Engineer: The target is a UDP N-acetylglucosamine O-acyltransferase C-terminal domain-containing protein from flowering plants (Mesangiospermae), and the site is a patch of strands and loops. The binder is a nanobody, numbered sequentially along its chain.

Target sequence: MRALVKVGGKRLSSALSSLSSPYIRRFCSSLNSGSVHPSANVHPNAVLGQGVSIGPFCTVGSSAKVGNGCRLYPGSHIFGNTEVGERCVLLTGAIVGDDLPGRTVLGCDNVIGHHAVVGVKCQDLKYKSGDECFLDVGDNNDIREHTSIHRSSKSSDITAIGNNNLIMGSCHIAHDCKIGNNIIFANNTLLAGHVVVEIRSLRKAYQKIFMPADENSGDFEERISHVELHAELAHIPAVRSMVQSIRDSFEGKRRGICKFRHWNGS

Starting nanobody: EVQLVESGGGLVQPGGSLRLSCTASGMDFSYISMGWYRQAPGNQRELAATIYDNGATYYADSVKGRFTISRDKNTVYLQMNSLKPEDTAVYYCHLRLIYGRAGVSEYWGQGTQVTVSS

Analyst: Every structure and outcome here is a computed prediction, untested by experiment. At the start, binder Tyr37, Thr50, Tyr52 and Arg96 converge on target Glu132. CDR2 also meets target Asn81 and Pro101 to Arg103, while CDR3 lies along target Ser155 to Ile158 and reaches Asp136.

Engineer: Is binding lower or higher after mutating the binder's Ser33 to Asn, Thr50 to Tyr and Gly100 to Met?

Analyst: Lower, in the prediction. Thr50 hydrogen-bonds to target Glu132, where a tyrosine might not fit, but the variant has no reliable pose to confirm that.

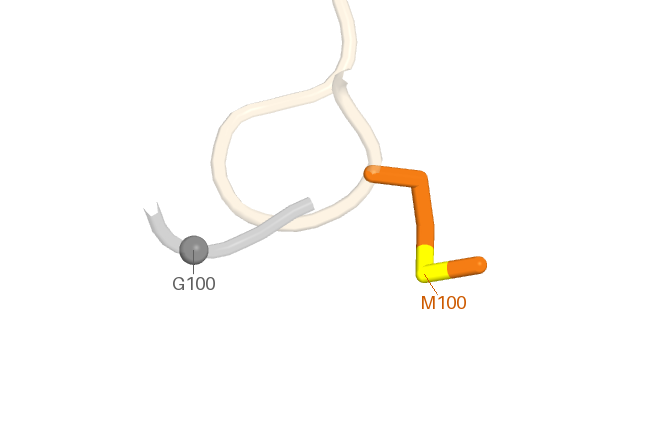
Gly100 to Met on the earlier pose, with old in gray, new in orange and no target residue (otherwise blue) near enough to draw. Dashes in these pictures mark polar contacts in a single prediction; some don't hold up in repeat predictions, and the text doesn't count them.

Engineer: Would a variant with Asp53 to Asn and Gly100 to Arg lose grip?

Analyst: Yes, its grip is expected to loosen. Its placement is uncertain, but neutral asparagine cannot keep the salt bridge from CDR2's Asp53 to target Arg103. The added CDR3 arginine may also contribute.

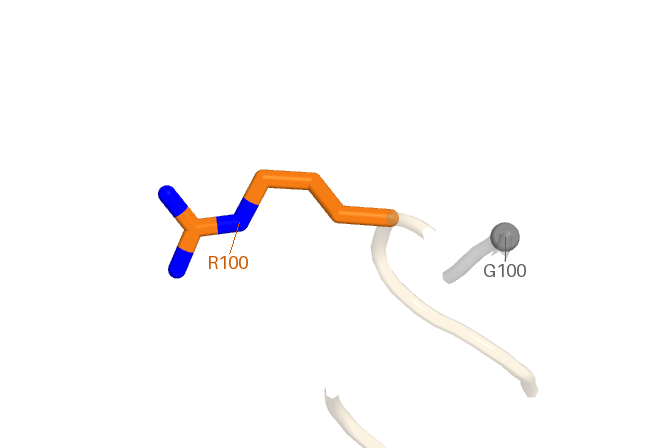
Gly100 to Arg, with no target residue near enough to draw.

Engineer: Which way does affinity shift with Tyr52 to Arg, Asp53 to Asn and Arg96 to Tyr?

Analyst: Downward, as modelled, with no dependable pose. The original side chains hydrogen-bond to target Gly102 and Glu132 or form salt bridges with Arg103 and Glu132, so any of the mutations could be responsible.

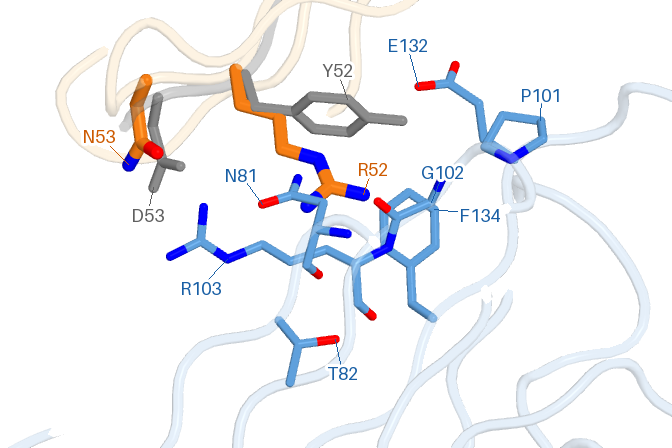
Tyr52 to Arg and Asp53 to Asn on the earlier pose, near target Gly102, Arg103 and Glu132.

Engineer: Is binding lower or higher after Glu106 to Tyr?

Analyst: Higher, by prediction, making this the best design so far. This CDR3 position gives up its hydrogen bond and packing with target Ser155 but still rests against Ser156. The contacts don't explain the gain, though shedding a negative charge near target Asp157 may help.

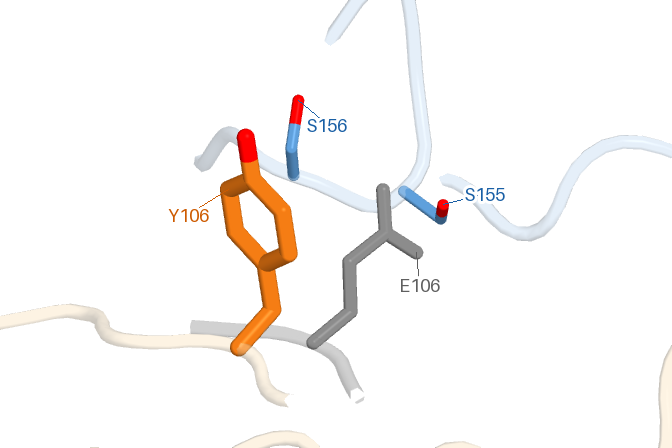
Glu106 to Tyr beside target Ser155 and Ser156.

Engineer: Would that design lose grip with Thr50 to Ala, Tyr52 to His and Tyr106 to Lys?

Analyst: Yes, its modelled grip loosens greatly, and its position is unresolved. Thr50 and Tyr52 lose the hydroxyls that bond to target Glu132, a plausible cost, although the lysine's effect can't be separated.

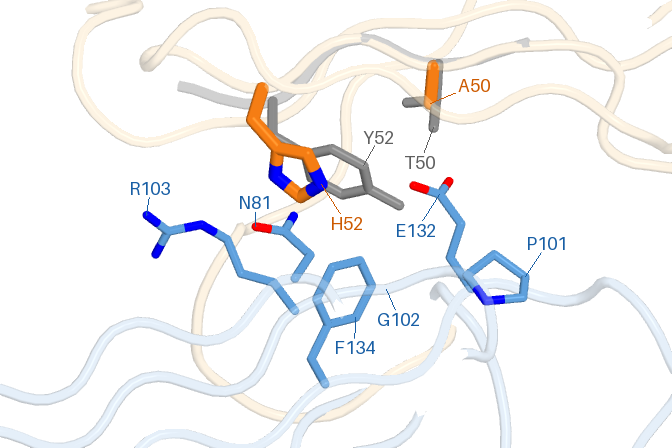
Tyr52 to His and Thr50 to Ala on the earlier pose, near target Gly102, Glu132 and Phe134.

Engineer: Predict how Tyr58 to Val and Arg101 to Leu shift affinity.

Analyst: Downward; predicted affinity drops. CDR2's Tyr58 lies against target Pro101, while CDR3's Arg101 only grazes the region around target Asp136 in this design. Losing the ring or the charge could matter, but no clear pose emerges.

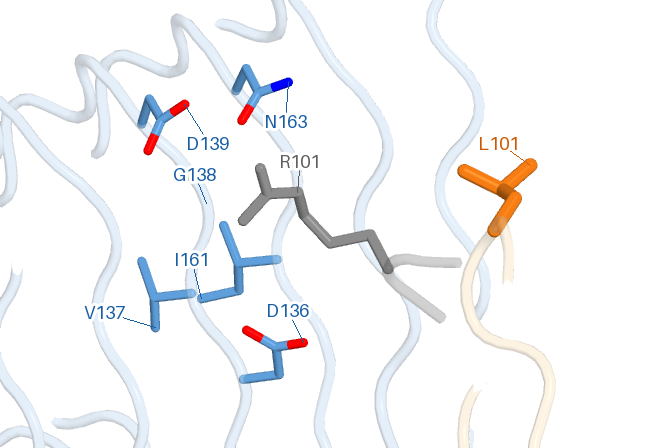
Arg101 to Leu on the earlier pose, near target Asp136, Ile161 and Asn163.

Engineer: Is binding lower or higher after Ala56 to Asn and Ile98 to Arg?

Analyst: Much higher, as computed, and both mutations carry forward. Ala56 and Ile98 hardly reach the target. In CDR2, Asn56 now hydrogen-bonds to target Asn81 and the Ser63 backbone, and in CDR3, Arg98 forms a salt bridge with target Asp136. Longer polar side chains seem to find unused partners, though neither earns sole credit.

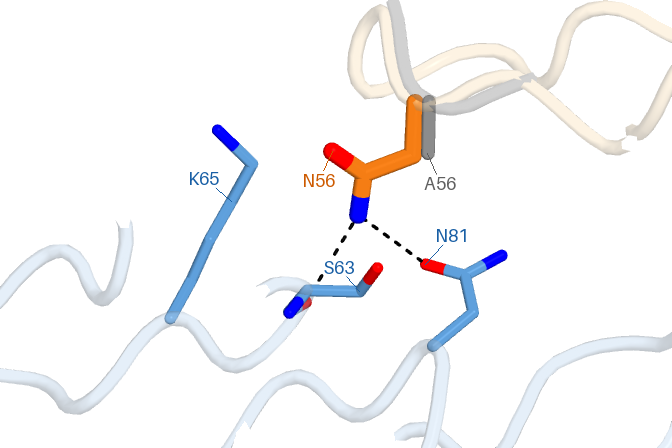
Ala56 to Asn beside target Ser63, Lys65 and Asn81.

Engineer: Would an Arg101 to Thr variant lose grip?

Analyst: Yes, its predicted grip loosens. Arg101 now lies against target Gly162 and hydrogen-bonds to Asn163. Threonine makes no lasting contact, probably because it is too short.

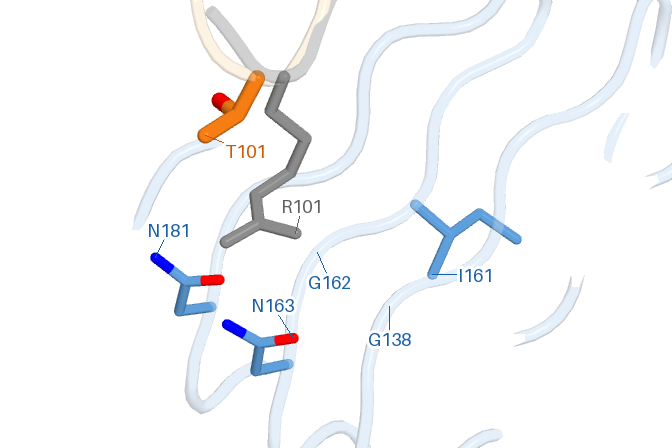
Arg101 to Thr near target Gly162 and Asn163.

Engineer: Which way does affinity move with Asp53 to Phe and Tyr106 to Leu?

Analyst: Sharply downward, in the prediction. Phenylalanine cannot replace the salt bridge to target Arg103, and leucine may alter the packing at target Ser156. Without a trustworthy pose, both remain inferences.

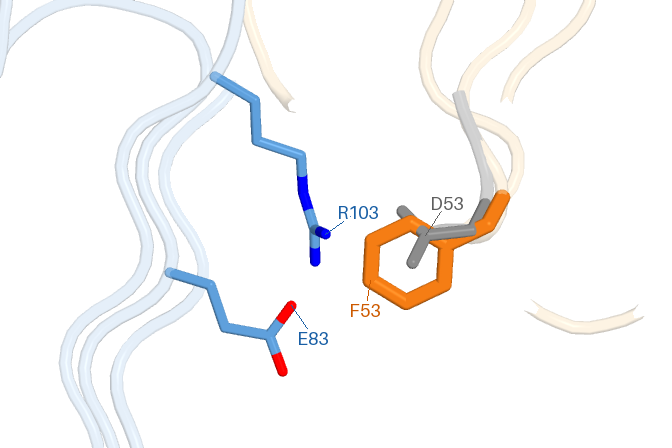
Asp53 to Phe on the earlier pose, near target Glu83 and Arg103.

Engineer: Is binding lower or higher after Asn54 to Glu, Asn56 to Lys and Arg101 to Lys?

Analyst: Far lower, as modelled, and the variant can't be placed reliably. The CDR2 asparagines hydrogen-bond to target Asn81, which may favor compact neutral amides over longer charged groups. Lys101 keeps arginine's charge but may miss target Asn163.

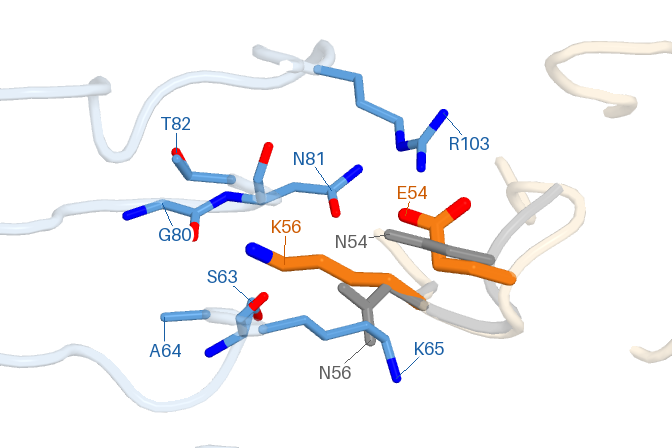
Asn54 to Glu and Asn56 to Lys on the earlier pose, near target Ser63, Lys65, Asn81 and Arg103.

Engineer: Would Ala102 to Tyr, Gly103 to Glu and Tyr106 to Ala cost the binder grip?

Analyst: No, its grip is predicted to tighten, and this becomes the best design so far. Ala102 touches only target Lys178, whereas Tyr102 spreads over Ala160, Lys178 and Ile179 and hydrogen-bonds to the Ile179 backbone. Glu103 finds no steady partner, and Ala106 still meets target Ser156. Binder Arg96 trades its Glu132 salt bridge for a bond to the target's Asp157 backbone. Tyr102 is a plausible contributor, but isn't tested alone.

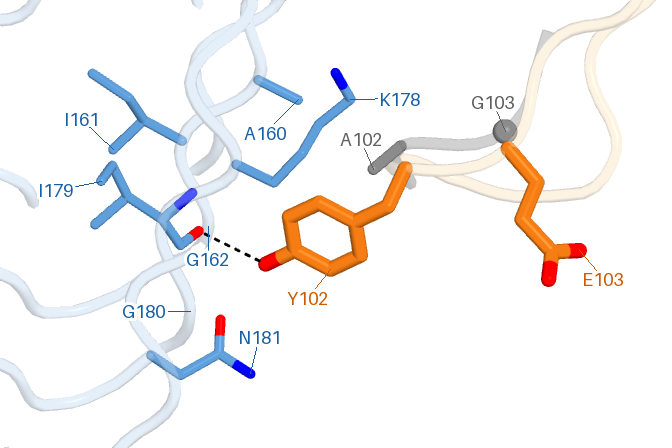
Ala102 to Tyr and Gly103 to Glu near target Ala160, Lys178 and Ile179.

Engineer: Predict the direction in which Arg101 to Asn shifts affinity.

Analyst: Downward; computed affinity drops. Here arginine pairs with target Asp136, lies against Gly162 and bonds to Asn163, while asparagine merely brushes Ala160. As with threonine, the missing reach and charge seem to matter.

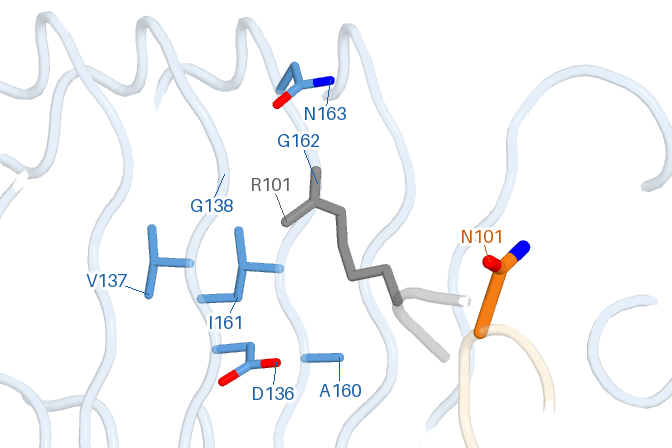
Arg101 to Asn near target Asp136, Ala160, Gly162 and Asn163.

Engineer: Is binding lower or higher after Tyr102 to Arg and Val104 to Ala?

Analyst: Lower, by prediction. Arg102 finds a salt bridge with target Glu198 but abandons the tyrosine's packing and backbone bond, and Ala104 loses valine's contact with target Asp157 and Ile158. The new bridge and contacts gained elsewhere apparently don't compensate.

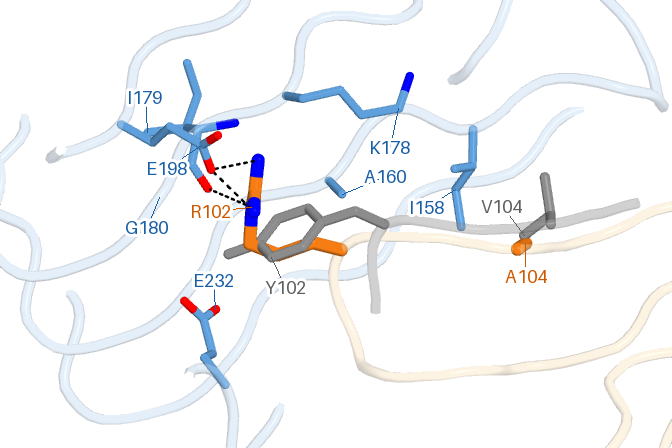
Tyr102 to Arg and Val104 to Ala near target Ile158, Lys178, Ile179 and Glu198.

Engineer: Would a Tyr52 to Phe variant lose grip?

Analyst: Yes, its grip is expected to loosen. The ring still sits against target Gly102 and Phe134, but the hydrogen bonds to Glu132 and the Gly102 backbone disappear. Only the hydroxyl is removed, which suggests those bonds matter.

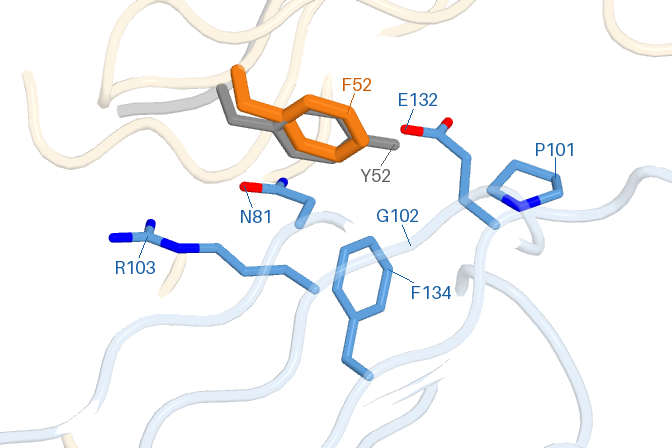
Tyr52 to Phe among target Gly102, Glu132 and Phe134.

Engineer: Which way does affinity go with Asp53 to Asn, Asn56 to Asp and Tyr102 to Phe?

Analyst: Steeply downward, as modelled. Asn53 loses the salt bridge to target Arg103, Asp56 loses the bonds to target Ser63 and Asn81, and Phe102 keeps its packing but not the bond to target Ile179. Binder Arg101 also loses its bridge to target Asp136. The shapes change little, so charge and hydrogen bonding probably account for the drop.

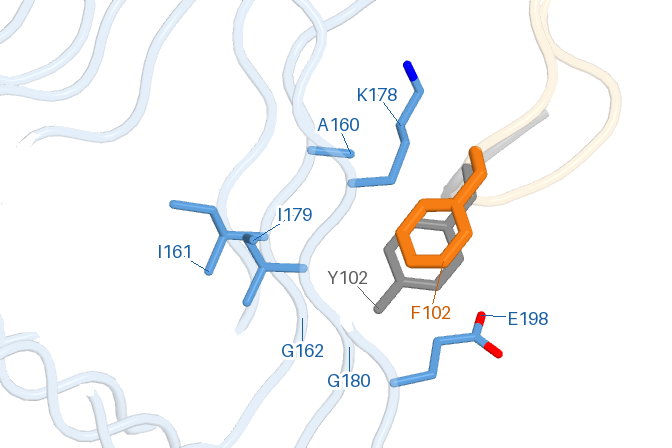
Tyr102 to Phe beside target Ala160, Lys178 and Ile179.

Engineer: Is binding lower or higher after Tyr52 to Met, His94 to Leu and Ala106 to His?

Analyst: Much lower, in the prediction. Met52 touches target Arg103 instead of Gly102, Glu132 and Phe134, and Leu94 loses histidine's faint contacts. Binder Tyr37 also lets go of target Glu132, though binder Ser33 and Arg96 engage it. His106 adds bonds to the target's Ser155 and Ser156 backbone, apparently too little to offset the losses.

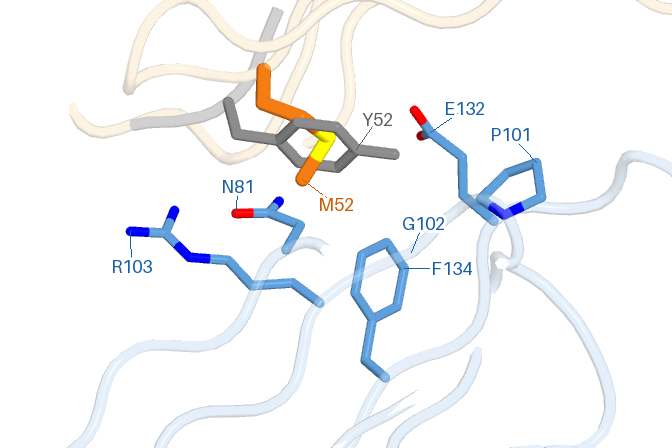
Tyr52 to Met among target Gly102, Arg103, Glu132 and Phe134.

Engineer: Would a variant with Ser33 to Gly and Val104 to Ala lose grip?

Analyst: No, its predicted grip tightens, and both mutations stay. In CDR1, Gly33 gives up only glancing contact with target Glu132 and Phe134. Ala104 this time keeps contact with target Asp157 and Ile158, hinting that Arg102 is the problem in the earlier pairing. Binder Arg96 regains its salt bridge to target Glu132 while losing backbone bonds to Ser155 and Asp157, so the benefit may be indirect.

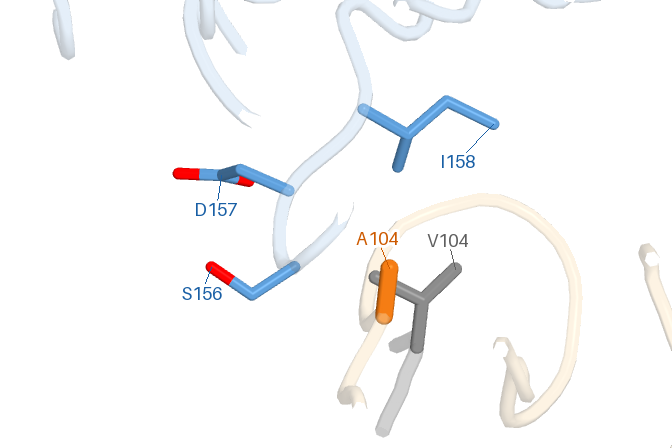
Val104 to Ala beside target Ser156, Asp157 and Ile158.

Engineer: Which design is best overall?

Analyst: That last variant, which is predicted to bind far better than the start. It carries Gly33, Asn56, Arg98, Tyr102, Glu103, Ala104 and Ala106.

Final sequence: EVQLVESGGGLVQPGGSLRLSCTASGMDFSYIGMGWYRQAPGNQRELAATIYDNGNTYYADSVKGRFTISRDKNTVYLQMNSLKPEDTAVYYCHLRLRYGRYEASAYWGQGTQVTVSS

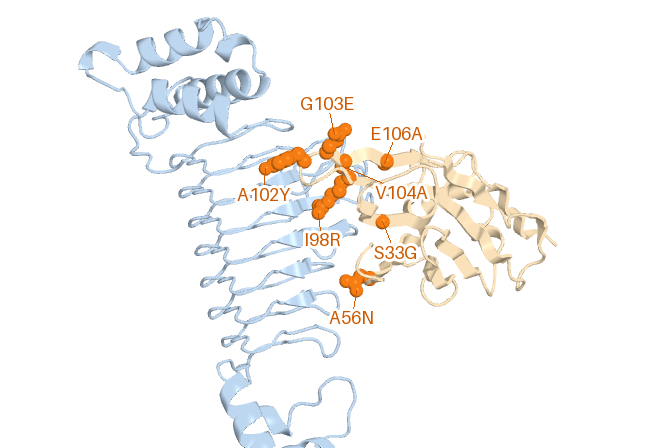
The final complex, with the target pale blue, the binder pale orange and side chains that differ from the start as orange spheres.

Engineer: What does this target want from a binder?

Analyst: The predictions favor hydrogen-bond donors around target Glu132: binder Tyr37, Thr50, Arg96 and Tyr52, whose hydroxyl has the most direct support. They favor complementary charges, with Asp53 facing target Arg103, and Arg98 and Arg101 reaching target Asp136. Neutral amides at binder positions 54 and 56 suit target Asn81, and Tyr102 offers packing and a backbone bond at target Ile179. Small side chains suffice at binder positions 33, 104 and 106.

The clearest things to avoid are shortening Arg101 to a neutral residue and removing Tyr52's hydroxyl. Less certainly, because the mutations come in groups, the predictions also disfavor neutralizing Asp53, putting charges at 54 and 56, or replacing Thr50 or Tyr102.